The binder covers the exposed edge of a β-sheet and the helices on either side of it, a largely hydrophobic surface with a charged rim. This surface belongs to a nucleotide-binding universal stress protein of the UspA family from Alicyclobacillus.

Target sequence: MKKIVLATDGSPSAHKAADMVNHLCSAWPDTEVVAVYVSPELPYPYAMSLEDYRREENLYALDVRQDLMQHLTPAVRPSVTFRHMFGDPCRCICEVAEEETADVVVMGSNGKGVLDRLLMGSVSRGVVDRSKVPVLVVRAS

Starting minibinder, 63 residues: MKKVYFILKTEDKILILEAQKSLAVEALKLFLEIKKKLEEQGFDVNDYPEEAYNSYEEVKKKL

Predicted complex (target, then binder):
């Protein structure tokens, strides 16, 4: 284990994924982590200007980063690089995993509905379907 | 595209490791190492309780 891509959006399932990364980095102490938050593209037509949307998402990404760092242990934090991207979340996460030559992608199941404990969310399912790297999906039991 | 997957359960989490079939051996090795390391850390790590893990296809059908 040398490199993990951790997909995060600040959700409770993302916190479970971060907690699992803490355990993996304890088991493999030299592991580097690339954390990825992806802001989706605005639907067409836009309800707000693209500049305003990007500005608000840039600010929100700082909150996502800080929230993630609070869930990671002090031992892990120095090995974390945080990336904020705009685009399709499934594509962006898989591209980062290939660019970084990651050993594994770690992510939460990312469900908000009644079925989030039984099914993967659309982003996690999309990453699993697309990824050329093993994907570790983490959810509450 | 065909995939393989493995499921672990700890007291508070369900872990699903999934990969393309072309990576099945690498994914299985990673899965077994993760399980071993979590057990060494003192976790109570079990297969999904209602169906014993037997093969990728059988576990996949459950999900």

The binder's second strand pairs with target Val135, Val137 and Arg139 through backbone hydrogen bonds, while its first helix lies against target His23, Leu24, Ala27 and Trp28. All structures and binding outcomes here are computed predictions, not measurements.

## Mutant 1

If you try Leu23Lys and Gln41Leu in the binder, what outcome do you anticipate?

A predicted improvement. In the first helix, Leu41 rests against target His23, replacing glutamine's hydrogen bond to that residue's backbone. Binder loop residue 23 still brushes target Lys132 but leaves Val133 and Pro134, and binder Lys13 loses its salt bridge to target Asp19. Nonpolar contact with the histidine may help, though neither change is tested alone. Both carry forward.

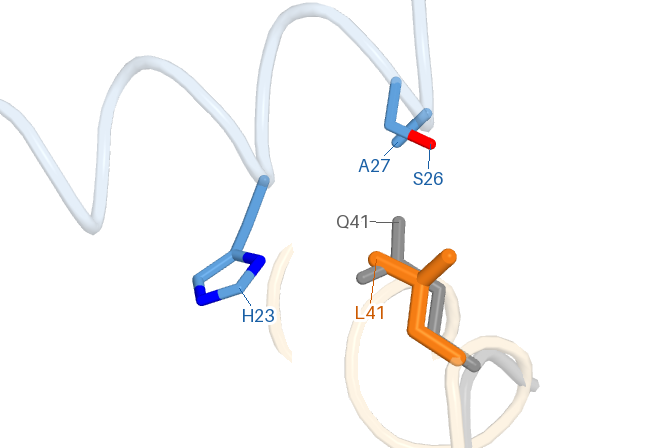
Gln41Leu near target His23, Ser26 and Ala27, with the old side chain gray, the new one orange and target residues blue. These views use one predicted model apiece and draw its polar contacts as dashes; only those that persist from model to model count as bonds in the text.

## Mutant 2

Should Asp12Asn, Ile14Arg and Ala19Gly make binding worse than in the best design so far?

Yes, it is predicted to be worse. Binder residues 12 and 14 keep their backbone hydrogen bonds, but Arg14 puts a positive charge beside target Arg139, where isoleucine fits snugly. Farther along the strand, Gly19 loses alanine's contact with target Pro134. Repulsion and the missing methyl group are both plausible costs.

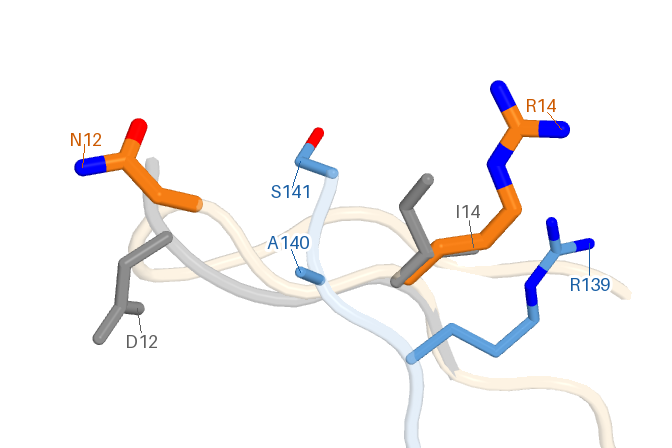
Ile14Arg and Asp12Asn beside target Arg139, Ala140 and Ser141.

## Mutant 3

Would Lys37Ser and Leu38Lys compromise the binder's hold?

Yes, severely, according to the prediction. Before the changes, these first-helix residues lean on the target, Lys37 on Ala27 and Trp28, and Leu38 on Met20. The mutant cannot be placed reliably, so its contacts are unknown. Shortening one side chain and charging the other may spoil the helix's hydrophobic face.

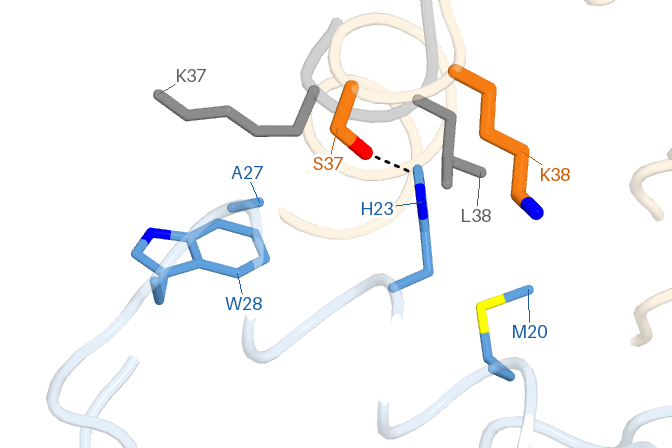
Lys37Ser and Leu38Lys with target Met20, His23, Ala27 and Trp28.

## Mutant 4

Is the combination of Lys13Val, Phe43Val and Leu63Thr an improvement or a regression?

A predicted regression. On the pairing strand, Val13 retains contact with target Lys16 and Val138 and adds Arg139. In the binder's loops, Val43 only grazes target His23, which phenylalanine rests against, and Thr63 loses a faint contact with target Arg139. Binder Tyr5 and Tyr56 also leave target Val128 and Met120, so the cost may be spread out.

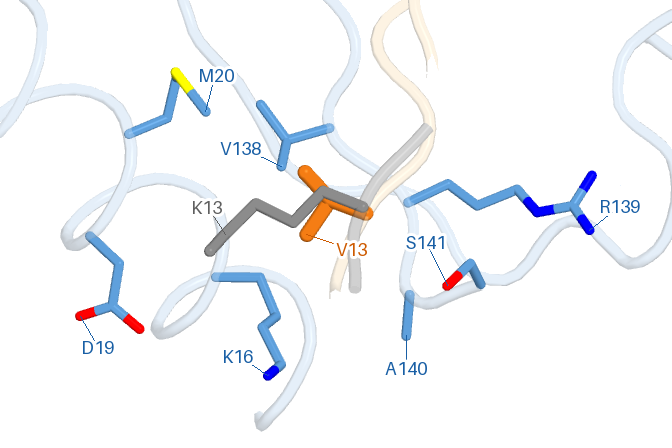
Lys13Val among target Lys16, Asp19, Val138 and Arg139.

## Mutant 5

With Glu11Met and Glu18Lys, does the design bind more or less avidly?

Far less avidly, as modelled. Binder loop residue 11 loses a light touch on target Ser141, while strand residue 18 keeps its contact with target Val128 and backbone bond to Val135. Binder Tyr5 and Tyr56 again disengage. Added positive charge may be unwelcome near the target's basic residues, but the contacts do not explain so large a drop.

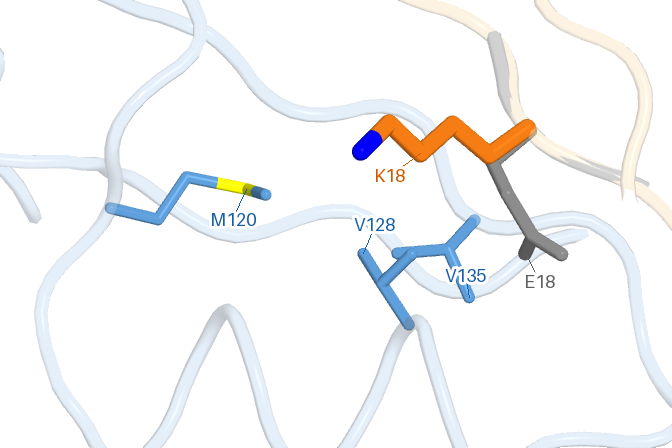
Glu18Lys with target Met120, Val128 and Val135.

## Mutant 6

If Tyr5Phe, Gln20Pro and Phe31Met go into the binder, is the complex more or less stable?

More stable, by prediction. Phe5 on the first strand and Pro20 on the second preserve contacts with target Val128 and Lys132, respectively, and Met31 in the first helix just reaches target Leu136. Removing a hydroxyl may suit the nonpolar valine, and proline may stiffen the strand's end, but their effects cannot be separated. All three changes carry forward.

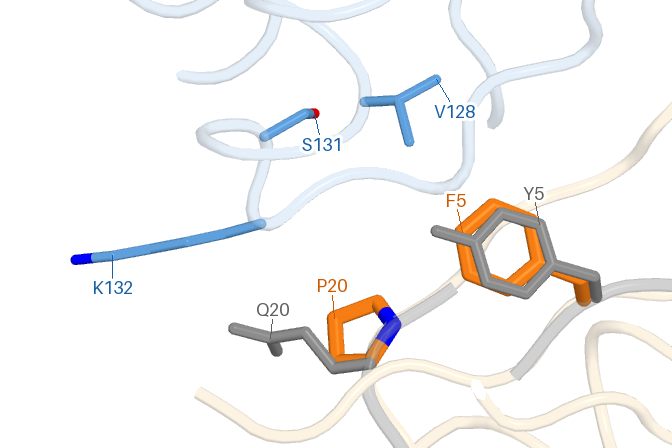
Gln20Pro and Tyr5Phe near target Val128, Ser131 and Lys132.

## Mutant 7

What would you expect from Pro20Leu with Lys60Glu?

Essentially no change in predicted binding. Leu20 still meets target Lys132, and Glu60 in the second helix still meets target Leu119. These contacts seem to need side-chain carbons more than a particular shape or charge. The best design so far remains mutant 6.

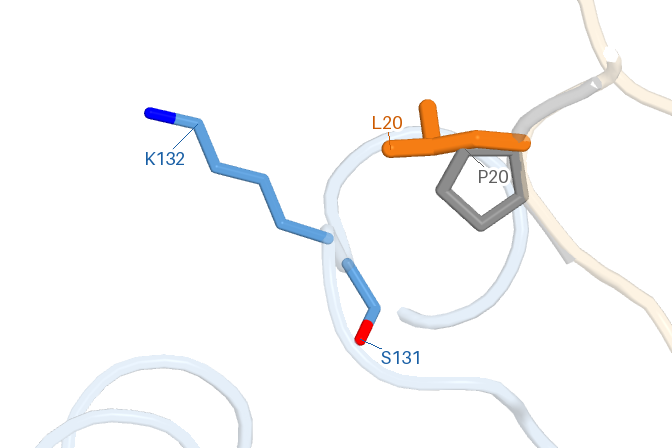
Pro20Leu beside target Ser131 and Lys132.

## Mutant 8

Should a mutant with Lys13His, Ile14Phe and Lys60Leu bind worse than the best design so far?

Yes, weaker binding is predicted. In mutant 6, binder Lys13 again forms a salt bridge with target Asp19 and touches Met20 and Val138; histidine keeps only Met20. Phe14 keeps its backbone pairing and trades target Ser141 for Leu119, which binder residue 60 still contacts. Losing lysine's reach and charge may be the main cost.

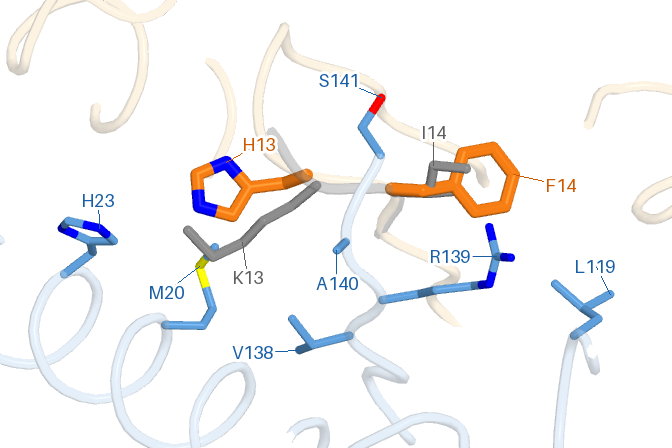
Lys13His and Ile14Phe with target Met20, Leu119, Val138 and Arg139.

## Mutant 9

Are Lys13Arg and Ile34Phe likely to loosen the binder's grip?

Yes, a looser grip is expected. Arg13 gives up the salt bridge and approaches positively charged target Lys16, though it gains a backbone hydrogen bond to Ser141. In the first helix, Phe34 adds target Met20 and His23 to Leu24 and Trp28, while binder Leu41 loses His23. The larger ring may crowd the helix interface despite touching more of it.

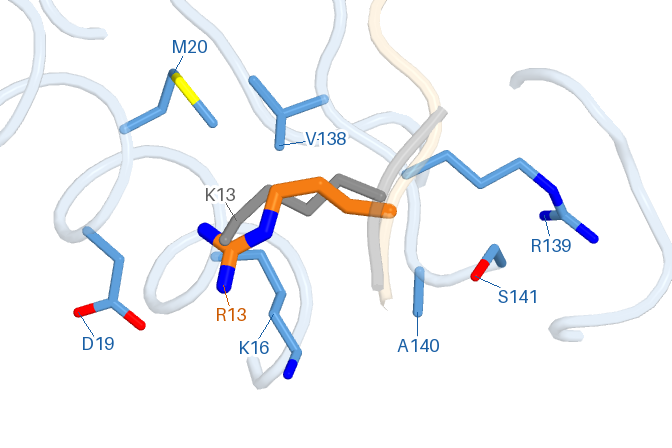
Lys13Arg near target Lys16, Asp19, Met20 and Ser141.

## Mutant 10

Do Lys3Leu, Ala19Gly and Leu30Tyr amount to a step forward or back?

A step back in computed binding. On the first strand, Leu3 cannot replace lysine's hydrogen bonds to the backbone of target Val128 and Ser131, although binder Lys2 takes them over. Gly19 only skims target Pro134, and binder Phe5 leaves Val128. Closer contact of first-helix Tyr30 with target Met1 and Trp28 apparently does not compensate.

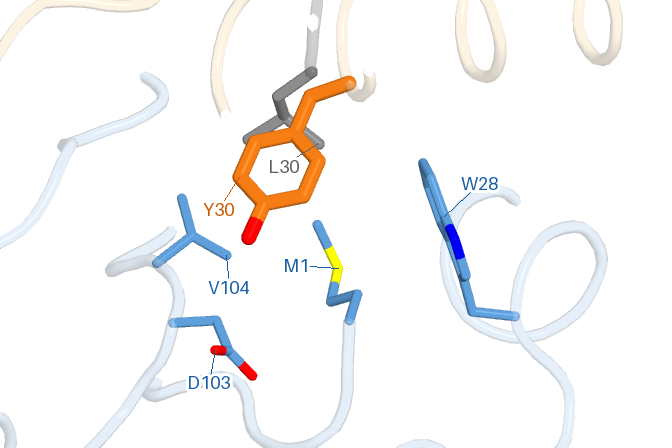
Leu30Tyr with target Met1, Trp28, Asp103 and Val104.

## Mutant 11

Do Leu15Ile and Val59Tyr make binding less or more avid?

Much less avid, in the prediction. Within the pairing strand, Ile15 keeps target Met20 but shifts from Val138 to Leu136. In the second helix, Tyr59 loses valine's slight contact with target Leu119. Branching nearer the backbone may fit poorly at position 15, or the bulky tyrosine may disturb the binder's own fold.

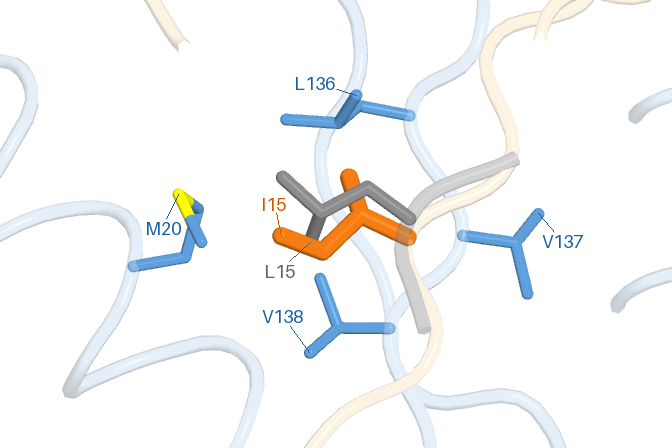
Leu15Ile among target Met20, Leu136, Val137 and Val138.

## Mutant 12

Would Lys13Arg with Glu18Ala make the complex more or less stable?

The modelled complex is more stable. Arg13 loses the salt bridge but keeps target Met20 and gains a backbone hydrogen bond to Ser141. Ala18 preserves contact with target Val128 and pairing with Val135. Since Lys13Arg also appears in the weaker mutant 9, a small, uncharged residue beside the valine is a tempting explanation, though unproven. Both changes carry forward.

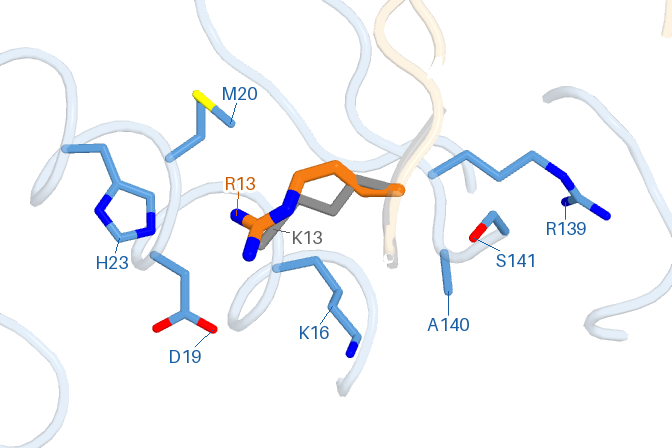
Lys13Arg with target Lys16, Asp19, Met20, His23 and Ser141.

## Mutant 13

What do you anticipate from Ile14Thr, Phe43Val and Lys60Leu?

About the same predicted binding. Thr14 loses isoleucine's side-chain contacts but keeps the backbone bond to target Arg139. Val43 draws back from target His23, and Leu60 stays on Leu119. New contacts from binder Tyr56 to target Arg125 and Val128 may offset the losses. Mutant 12 remains the best design so far.

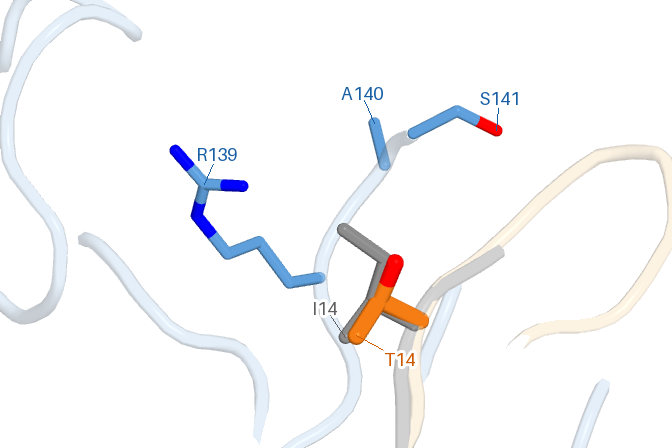
Ile14Thr beside target Arg139, Ala140 and Ser141.

## Mutant 14

Should Leu17Tyr and Leu41Phe weaken binding?

Yes, the predicted loss is large. On the pairing strand, Tyr17 still lies against target Pro134 and Leu136, while Phe41 extends from target His23 to Ser26 and Ala27. However, binder Arg13 leaves target Met20, and binder Leu30 leaves target Val104. The larger rings may wedge neighbouring surfaces apart.

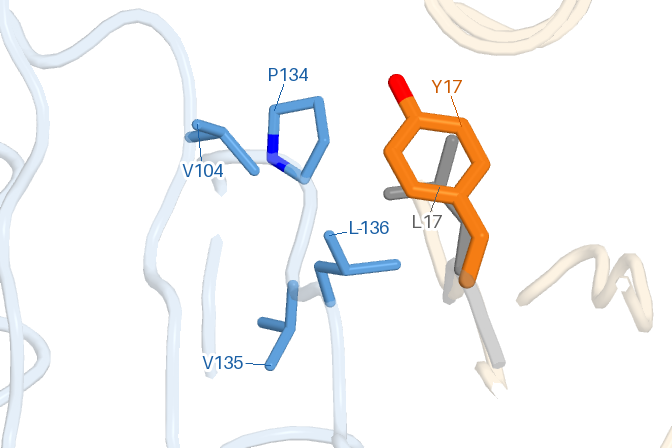
Leu17Tyr with target Val104, Pro134, Val135 and Leu136.

## Mutant 15

Would Arg13Tyr, Leu15Phe and Leu17Phe compromise the hold on the target?

Yes, the computed hold weakens. Tyr13 exchanges target Met20 and Ser141 for Lys16 and Val138. Both phenylalanines retain the leucines' partners, and Phe15 adds target Leu136, yet binder Leu30 again loses target Val104. This face of the strand seems to have little room for aromatic rings.

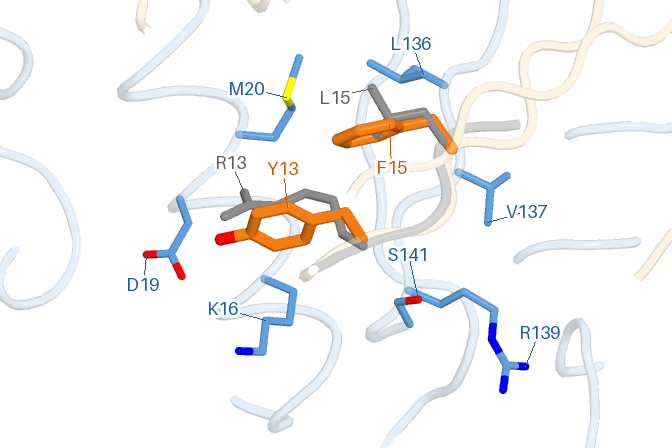
Arg13Tyr and Leu15Phe near target Lys16, Met20, Leu136 and Ser141.

## Mutant 16

Is Ala18Leu with Lys37Val an improvement or a regression?

A large predicted regression. Leu18 adds target Val137 to its contacts, and Val37 stays on target Ala27 and Trp28. Meanwhile, binder Phe5, Arg13 and Ile16 lose target Val128, Met20 and Met120, respectively. Leucine may crowd its neighbours, and valine, a poor helix former, may unsettle the first helix.

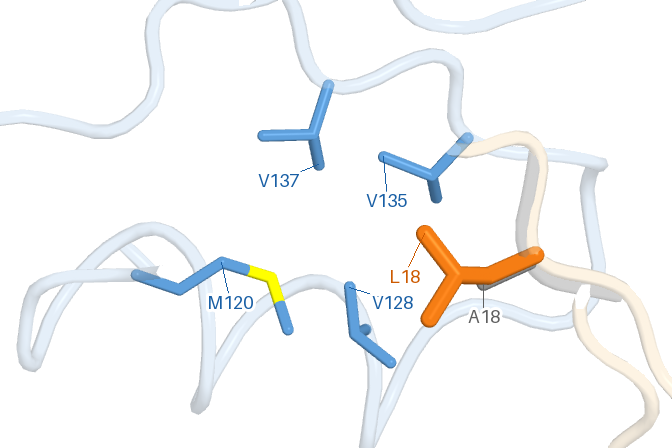
Ala18Leu among target Met120, Val128, Val135 and Val137.

## Mutant 17

Does a binder carrying Ile14Thr and Pro20Glu hold on less or more avidly?

About equally, as predicted. Thr14 again keeps only its backbone bond to target Arg139, and Glu20 lies against target Lys132 without forming a salt bridge. Binder Tyr56 gains hydrogen bonds to target Arg125 and Asp129, perhaps balancing the departure of binder Ile16 and Lys60 from target Leu119. Neither change is kept.

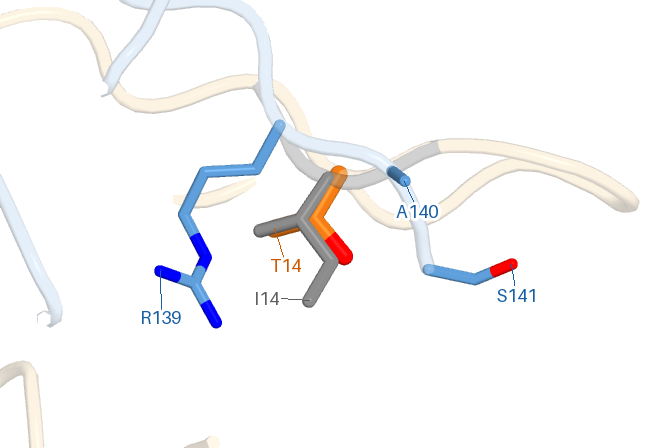
Ile14Thr with target Arg139, Ala140 and Ser141.

## Mutant 18

If Pro20His and Leu41Asn go in, does the complex gain or lose stability?

It is predicted to lose stability. His20 has no lasting contact with target Lys132, and the polar Asn41 only brushes target His23 and Ser26. Weaker contact at both the strand's end and the helix's end probably contributes.

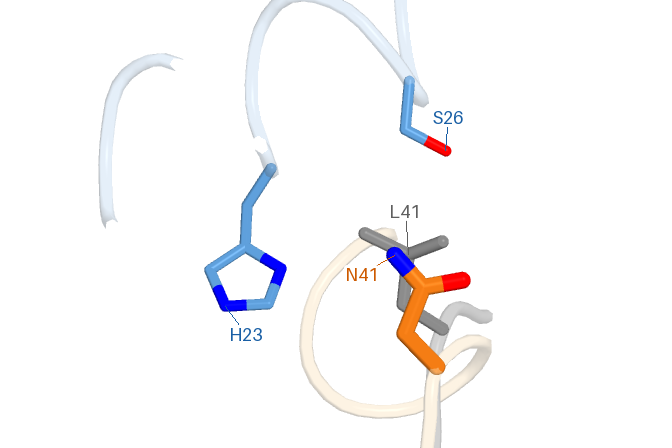
Leu41Asn beside target His23 and Ser26.

## What the predictions favor

The best design overall is mutant 12, predicted to bind far better than the start, with a confidently modelled interface. It carries Tyr5Phe, Lys13Arg, Glu18Ala, Gln20Pro, Leu23Lys, Phe31Met and Gln41Leu.

Final sequence: MKKVFFILKTEDRILILAAPKSKAVEALKLMLEIKKKLEELGFDVNDYPEEAYNSYEEVKKKL

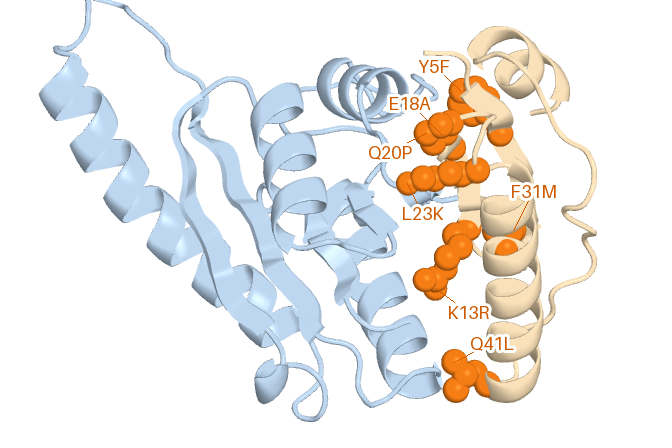
The final complex, with the target pale blue, the binder pale orange and side chains that differ from the start as orange spheres.

Because every mutant combines changes, preferences at single positions are inferences. The predictions favor a binder strand paired with target Val135 through Arg139 and lined with aliphatic side chains: Leu15 against target Met20 and Val138, Ile16 against Leu119 and Met120, and Leu17 and Ala19 against Pro134. Beside target Val128, they favor a small alanine at binder position 18, supported by Phe5 and the hydrogen bonds of Lys3. Binder position 13 suits a long, basic side chain that reaches target Met20.

On the first helix, they favor Ile34 and Lys37 against target Trp28, a retained Leu38, and Leu41 against target His23. Binder positions 14, 20 and 60 are more forgiving, accepting threonine at 14 and leucine or glutamate at the other two.

The binder features to avoid, on these predictions, are aromatic rings at 15, 17 and 34, isoleucine at 15, positive charge at 14, 18 or 38, leucine at 18, glycine at 19 and short side chains at 37. A larger side chain often gains contacts here while its neighbours lose theirs, so the predictions favor close fit over added bulk.